Substitutions in a minibinder against a Paracoccus Lrp/AsnC family transcriptional regulator

Target, the Lrp/AsnC family regulator from Paracoccus: MPDMSDRRILRHLLADPDASNAVLARRAGVTTASLWRRLERMREAGVIPAIQNRVDWRALGWEVEVSLRFTLDKTDPRAFDEFIAAAREVPEVTEIQTFLGSVDLRLSVIARDMAHWQQIYRARILTLPHVSDSDALMLVSTIKDSAELAL

Starting binder: DRELWLRVRGDIAYFELDDESVAIPIRDFDDLERVYEELRRTFPEISAAELVRIARYSREFVRALRR

Computed backbone of the complex, before any changes:
Amino acid sequence: MPDMSDRRILRHLLADPDASNAVLARRAGVTTASLWRRLERMREAGVIPAIQNRVDWRALGWEVEVSLRFTLDKTDPRAFDEFIAAAREVPEVTEIQTFLGSVDLRLSVIARDMAHWQQIYRARILTLPHVSDSDALMLVSTIKDSAELAL
Amino acid sequence: DRELWLRVRGDIAYFELDDESVAIPIRDFDDLERVYEELRRTFPEISAAELVRIARYSREFVRALRR
Repeated sequence: MPDMSDRRILRHLLADPDASNAVLARRAGVTTASLWRRLERMREAGVIPAIQNRVDWRALGWEVEVSLRFTLDKTDPRAFDEFIAAAREVPEVTEIQTFLGSVDLRLSVIARDMAHWQQIYRARILTLPHVSDSDALMLVSTIKDSAELAL
Repeated sequence: DRELWLRVRGDIAYFELDDESVAIPIRDFDDLERVYEELRRTFPEISAAELVRIARYSREFVRALRR
């Protein structure tokens, strides 16, 4: 049976089907990991239609996940194509998204550990072409709430 | 559960939890005691052991971003 958190997820998903998982998790008051597991469970139970499953990279031994957001210098009309082509060459880039706002692209990057992340960033991410600005985002801790009172 | 996020833009790292945040220049991460004290002051609900882990982990992440 869907619990209260599952119902909040469904409400927000229906209200904004294009919301990112990070946005959806924040709106529903759950972690991104919890969101993914709950969506998978609801998909398996047929509560929601098939949604592209997200891989649990931590369970597969990838301890670091980073979201990198980029704004490109678009004076060269090939900037998007060249950036995307270069990003596709990076095996640890698991997702590339494009946008029409102040952020042009977002990459999801996985690494085995922090030393591997440092190698990927310095060897592969810093060499991506046409970058004018970037922003990195990483989950560093999940803080358990005080137990919700079951009254 | 609540999530503590590290966001790095330019030379500044932002630790964000709910509506609270603290900004720390990435050059300051060499001084883990200072990073720890800023985190402790801003997020008093997080244990000392976890704050030490966060500070060390975040320094390694930030080091990759420094040129």

Nothing here was measured; every structure and outcome is a computed prediction.

1. The first candidate carried p.Arg66His in the binder's third helix, where the arginine's backbone had hydrogen-bonded to target Arg122. The mutant's predicted binding was essentially preserved, and the starting design remained the incumbent. His66 made no lasting contact, suggesting that the bond was dispensable.

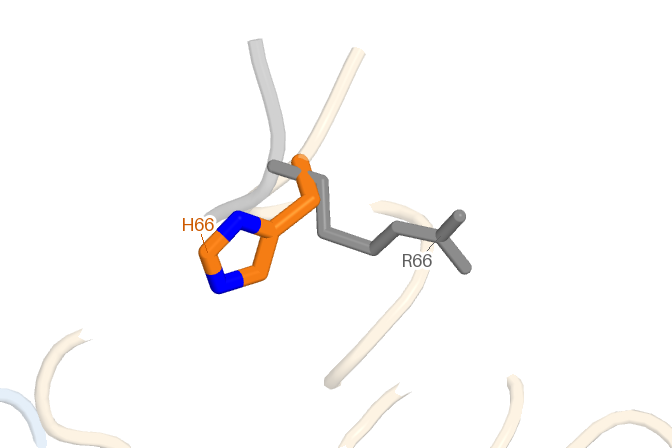
The p.Arg66His site, with no target residue near enough to draw; close-ups show old side chains gray, new ones orange and target residues blue. Here and below, any dashes link polar atoms that lie close in one sampled model; the text follows the consensus of the predictions, so the two can differ.

2. In p.Asp28Val/p.Arg67Gln, first-helix Asp28 had made no persistent target contact, and terminal Arg67 had only grazed target Leu126. Due to the pair, the predicted interaction was reinforced, and this candidate became the incumbent. Neither new residue engaged the target consistently, so the contacts left the gain unexplained.

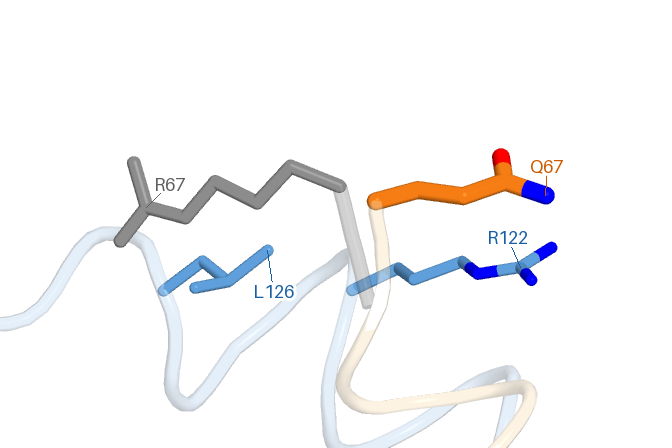
The p.Arg67Gln site, with target Arg122 and Leu126.

3. Substitution p.Glu3Lys reversed a charge in the first strand, where glutamate had rested against target Leu139. Carrying it, the modelled complex appeared far less stable than the incumbent. Lys3 still touched Leu139. Glu3 had formed a salt bridge with target Arg54 in candidate 1, so a positive charge here may have been repelled.

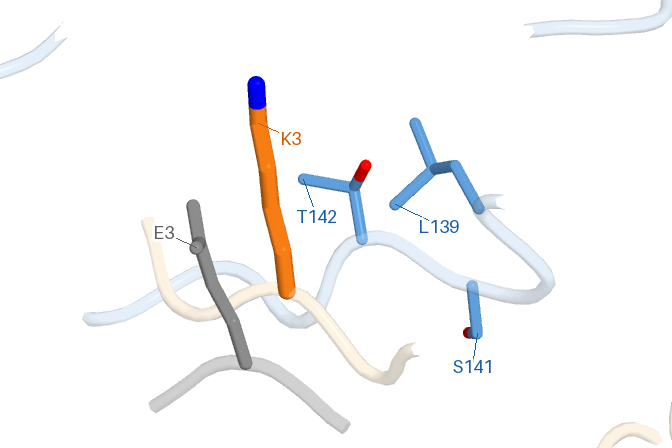
The p.Glu3Lys site, with target Leu139, Ser141 and Thr142.

4. Next came p.Arg7Gly/p.Glu60Ile/p.Arg63Lys. Strand residue Arg7 had lain against target Asp135 and Leu137, near the like-charged Arg69. In the third helix, Glu60 had touched target Met114, and the backbones of Glu60 and Arg63 had bonded to target Gln118 and Arg122, respectively. The mutant's predicted binding was greatly diminished. Gly7 scarcely reached the target, Ile60 met target Met114 and Gln118, and Lys63 disengaged. Glycine may have removed packing and loosened the strand, although its effect was not isolated.

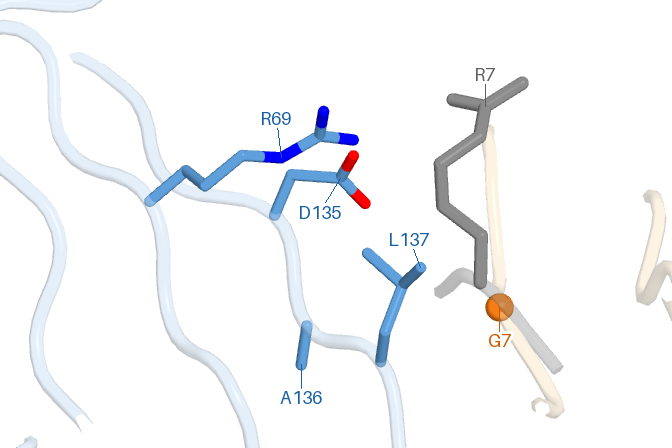
The p.Arg7Gly site, with target Arg69, Asp135, Ala136 and Leu137.

5. In p.Leu6Met/p.Leu17Ala/p.Asp31Asn, Leu6 had paired backbones with target Met138 and touched Val140; second-strand Leu17 had brushed target Ile143, and loop residue Asp31 had no regular contact. Due to these substitutions, the modelled interaction was severely undermined. Met6 kept the pairing but lost Val140, Ala17 and Asn31 stood clear, and binder Val8 lost its backbone bond to target Ala136. Altered hydrophobic packing may have unsettled the strand.

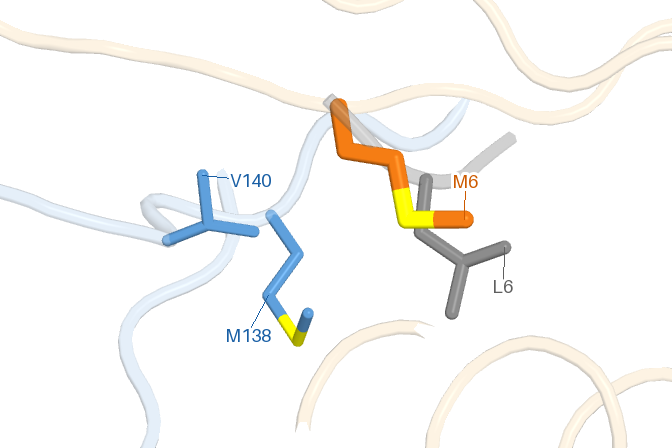
The p.Leu6Met site, with target Met138 and Val140.

6. Candidate p.Val8Ile/p.Glu50Arg/p.Glu60Thr altered Val8, backbone-paired with target Ala136; third-helix Glu50, hydrogen-bonded to target Ser141; and Glu60, beside target Met114 and Gln118. Carrying these, the predicted complex appeared much less stable than the incumbent. Ile8 kept its pairing and Thr60 still met Met114, but Arg50 lost the serine bond, and binder Leu4 and Phe15 lost their packing against target Val140. Replacing a hydrogen-bond acceptor with a long cation plausibly contributed.

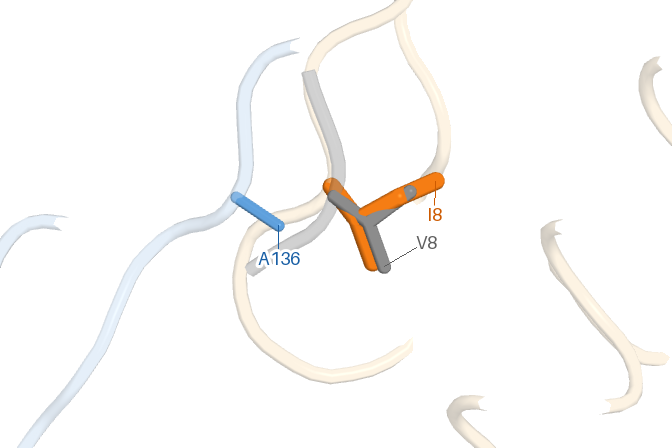
The p.Val8Ile site, with target Ala136.

7. Substitutions p.Ile54Pro/p.Ala64Leu/p.Leu65Ile all fell in the third helix. Ile54 had covered target Val140 and Ser141, Ala64 had met target Trp117, Gln118 and Tyr121, and Leu65 had also touched Tyr121. The mutant's predicted binding was diminished. Leu64 and Ile65 kept those partners, but Pro54 retained only Val140, and binder Glu50 and Arg53 lost their hydrogen bonds to the target strand. Proline, lacking an amide hydrogen, probably distorted the helix.

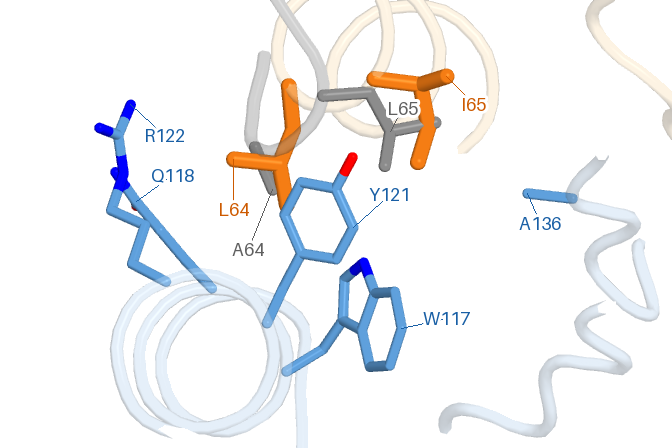
The p.Ala64Leu/p.Leu65Ile sites, with target Trp117, Gln118, Tyr121, Arg122 and Ala136.

8. Substitution p.Val62Ile enlarged a third-helix residue with no sustained target contact. Due to it, the computed interaction was reinforced, and the candidate became the incumbent. Ile62 also stayed off the target, but binder Glu3 and Arg7 gained salt bridges to target Arg54 and Asp135, respectively, while some other contacts lapsed. The effect was presumably indirect, perhaps through packing within the binder.

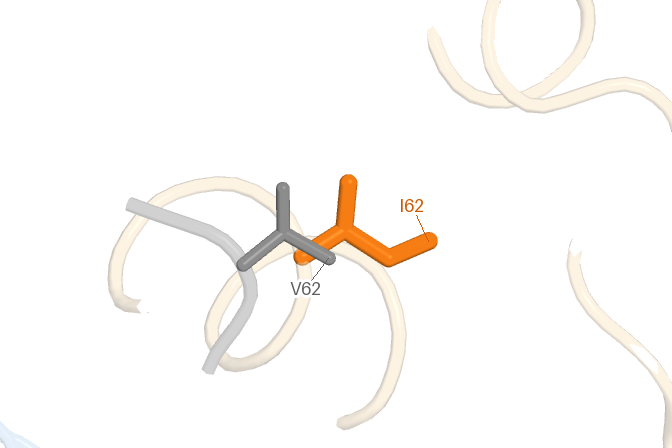
The p.Val62Ile site, with no target residue near enough to draw.

9. In p.Arg9Phe/p.Glu60Phe, Arg9, at the end of the first strand, had formed a salt bridge with target Asp133, and Glu60 had touched target Met114. Carrying both phenylalanines, the modelled complex appeared far less stable than the incumbent. Phe60 still met Met114, whereas Phe9 found no partner. Loss of the charge pair was a likely contributor.

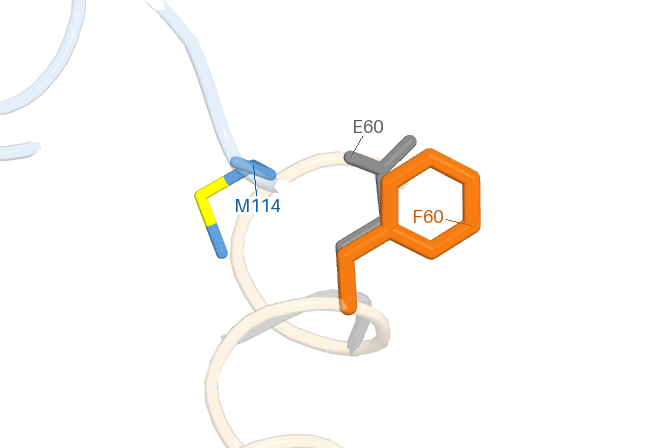
The p.Glu60Phe site, with target Met114.

10. In p.Arg2Lys/p.Leu6Val/p.Tyr57Phe, Arg2 and Leu6 had paired backbones with target Ile143 and Met138, respectively. Third-helix Tyr57 had touched target Met114 and Met138 and hydrogen-bonded to the backbone of target Glu63. The mutant's predicted binding was enhanced, and it became the incumbent. Both pairings survived, Val6 nestled against target Met138 and Val140, and Phe57 exchanged the hydrogen bond for added contact with target Val64 and Val140. A strand-favoring valine and a wholly nonpolar ring probably suited this hydrophobic patch, though neither was tested alone.

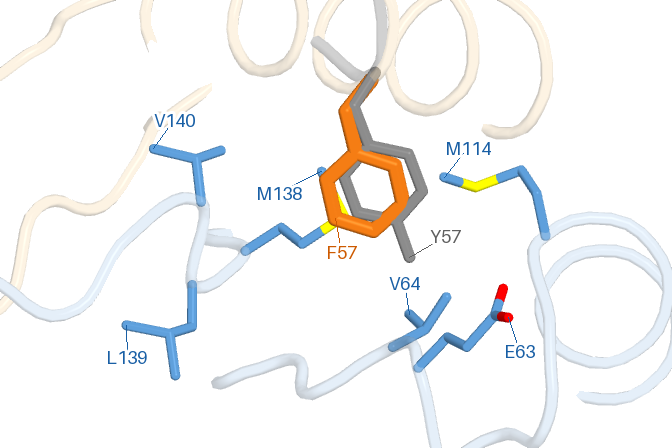
The p.Tyr57Phe site, with target Glu63, Val64, Met114, Met138, Leu139 and Val140.

11. In p.Asp1Met/p.Trp5Tyr, terminal Asp1 had touched target Thr142 and Lys144 and bonded to the Asp145 backbone. Strand residue Trp5 had spanned target Glu65 to Ser67 and Leu137 to Leu139. Due to the pair, the predicted interaction was badly undermined. Met1 lost the hydrogen bond, and Tyr5 reached only the latter stretch. The smaller ring apparently could not bridge both target strands.

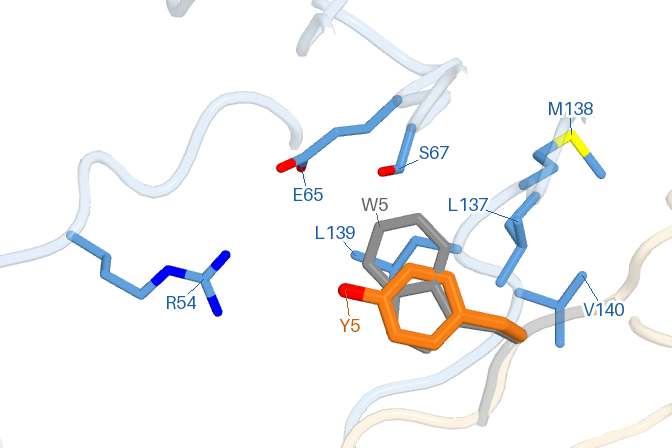
The p.Trp5Tyr site, with target Arg54, Glu65, Ser67 and Leu137 to Val140.

12. Substitution p.Gln67Leu changed the last residue, whose backbone by then hydrogen-bonded to target Arg122. Carrying it, the modelled complex appeared about as stable as the incumbent, which was retained. Leu67 leaned against Arg122 instead, suggesting a tolerant terminus.

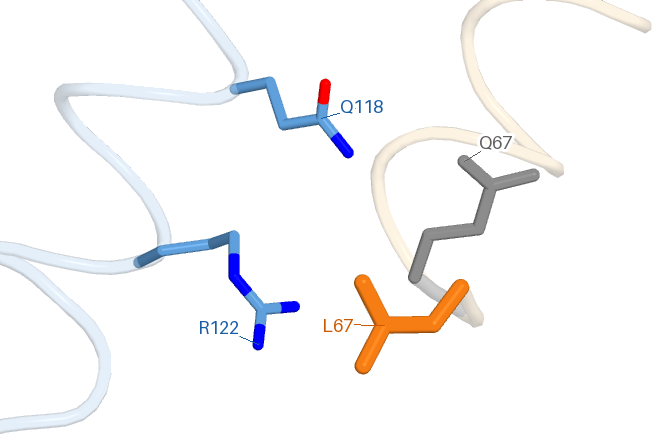
The p.Gln67Leu site, with target Gln118 and Arg122.

13. Candidate p.Leu4Glu/p.Phe57Arg/p.Ala64Gln replaced strand residue Leu4, which had paired with target Val140 and Ser141 and covered the valine; Phe57, in the hydrophobic patch; and Ala64, against target Met114 and Gln118. The mutant's predicted binding was sharply diminished. The new side chains all hydrogen-bonded to the target: Glu4 to Ser141, Arg57 to the Glu63 backbone, and Gln64 to Trp117 and the Met114 backbone. These bonds apparently could not repay the nonpolar packing lost at positions 4 and 57.

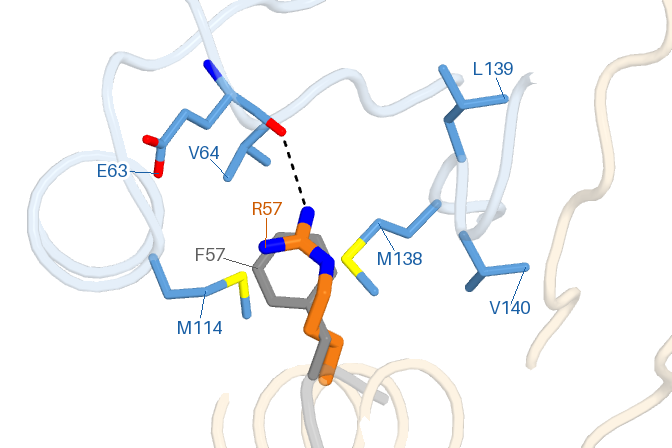
The p.Phe57Arg site, with target Glu63, Val64, Met114, Met138, Leu139 and Val140.

14. Substitution p.Arg66Leu revisited a helix residue that no longer held any target contact. With it, the predicted interaction was essentially undisturbed, and the incumbent stayed. Leu66 also remained unengaged; like histidine earlier, it suggested that this side chain mattered little.

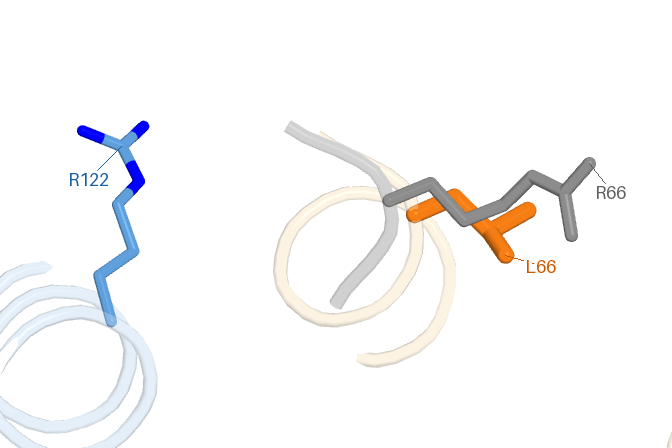
The p.Arg66Leu site, with target Arg122.

15. In p.Leu17Met/p.Ile54Leu/p.Glu60Met, Leu17 had rested on target Ile143, Ile54 on target Val140 and Ser141, and Glu60 on target Met114. Carrying these substitutions, the computed complex appeared far less stable than the incumbent. Met60 kept its contact, but Met17 merely skimmed Ile143, and Leu54, like proline before it, lost Ser141. Side-chain shape may therefore have mattered as well as hydrophobicity.

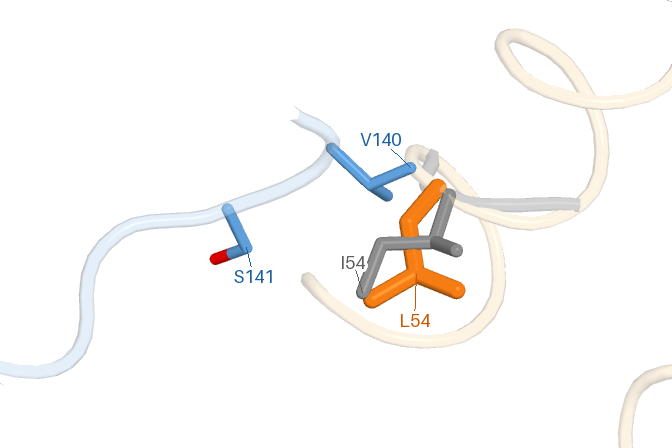
The p.Ile54Leu site, with target Val140 and Ser141.

16. Substitutions p.Glu50Trp/p.Ile54Leu replaced helix neighbors that had both contacted target Ser141, the glutamate through a hydrogen bond. The mutant's predicted binding was greatly diminished. No reliable bound arrangement emerged, so new contacts could not be assigned. Crowding by tryptophan was possible, but Leu54 had also accompanied the preceding decline.

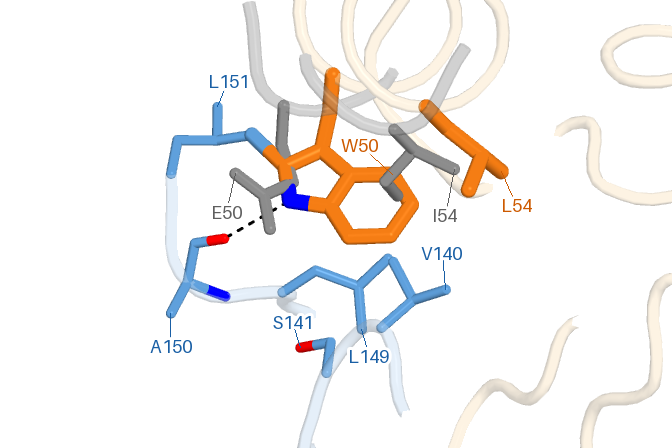
The p.Glu50Trp/p.Ile54Leu sites, with target Val140, Ser141 and Leu149 to Leu151.

17. In p.Arg9Tyr/p.Leu17Tyr/p.Leu65Lys, Arg9 had bonded to target Asp133 and the Ser134 backbone, Leu17 had touched target Ile143, and Leu65 had covered target Tyr121 and Ala136. Due to these substitutions, the modelled interaction was severely undermined. Tyr17 kept its contact, but Tyr9 only brushed target Asp135, and Lys65 hardly reached Tyr121. Losing the salt bridge again and placing a charge at a nonpolar site probably both contributed.

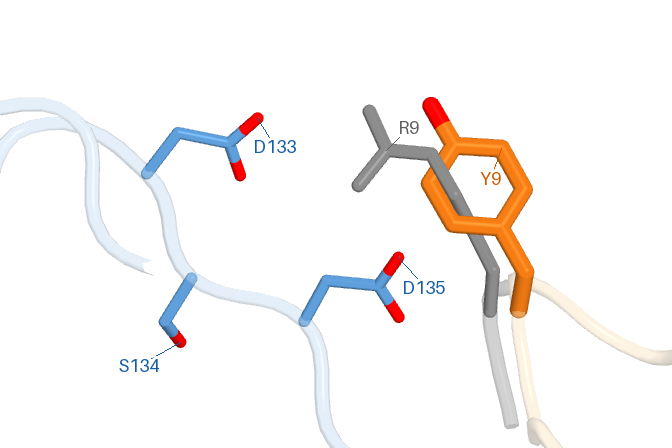
The p.Arg9Tyr site, with target Asp133, Ser134 and Asp135.

18. In p.Val6Met/p.Leu65Phe, Val6 had sat against target Met138 and Val140, and Leu65 against target Tyr121 and Ala136. Carrying both, the predicted complex appeared much less stable than the incumbent. Phe65 kept its partners, but Met6 again retained only backbone pairing, and binder Phe61 lost target Ala136 and Leu137. The larger side chains may have disturbed how strand and helix fitted the target together.

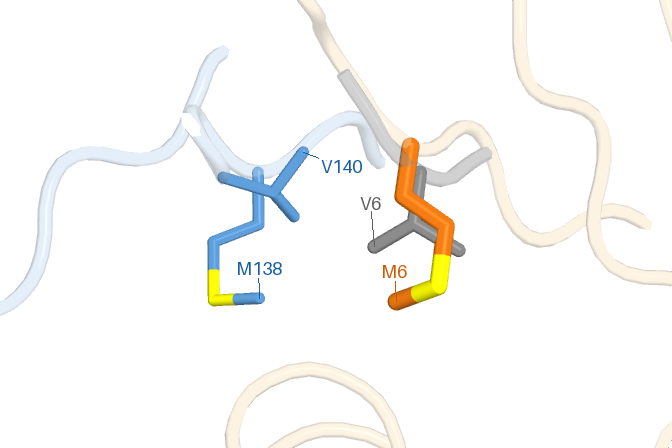
The p.Val6Met site, with target Met138 and Val140.

The best design was candidate 10, carrying p.Arg2Lys/p.Leu6Val/p.Asp28Val/p.Tyr57Phe/p.Val62Ile/p.Arg67Gln. It was predicted to bind far better than the starting design, with a confidently modelled interface.

Final binder: DKELWVRVRGDIAYFELDDESVAIPIRVFDDLERVYEELRRTFPEISAAELVRIARFSREFIRALRQ

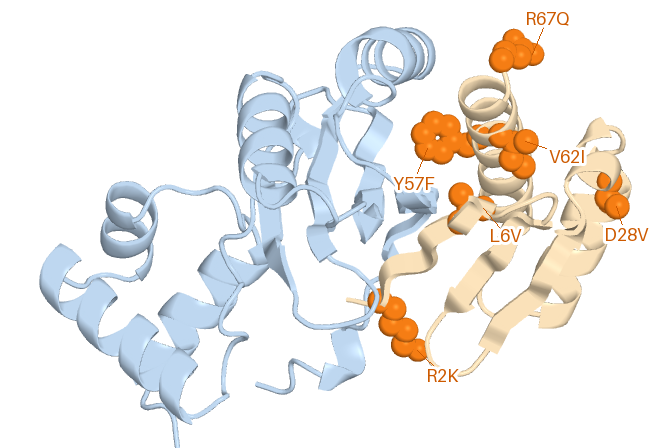
The final complex, with the target pale blue, the binder pale orange and side chains differing from the start as orange spheres.

The predictions favored a binder strand whose residues 2, 4, 6 and 8 paired with the target backbone between Ala136 and Ile143. Along that strand they favored an acid at 3, nonpolar Leu4, broad Trp5, compact Val6, and arginines at 7 and 9 facing target Asp135 and Asp133. In the third helix they favored Glu50 bonding to target Ser141, with Ile54, Phe57, Phe61 and Leu65 covering the largely nonpolar surface around target Met114, Tyr121, Met138 and Val140. Binder positions 66 and 67 tolerated change.

The clearest thing to avoid was lysine at 3. Methionine at 6, aromatics at 9, proline or leucine at 54, charges at 4, 57 or 65, and replacements of Leu17, Glu50 or Glu60 also accompanied weaker predicted binding, but only in combinations, so their individual costs remained uncertain.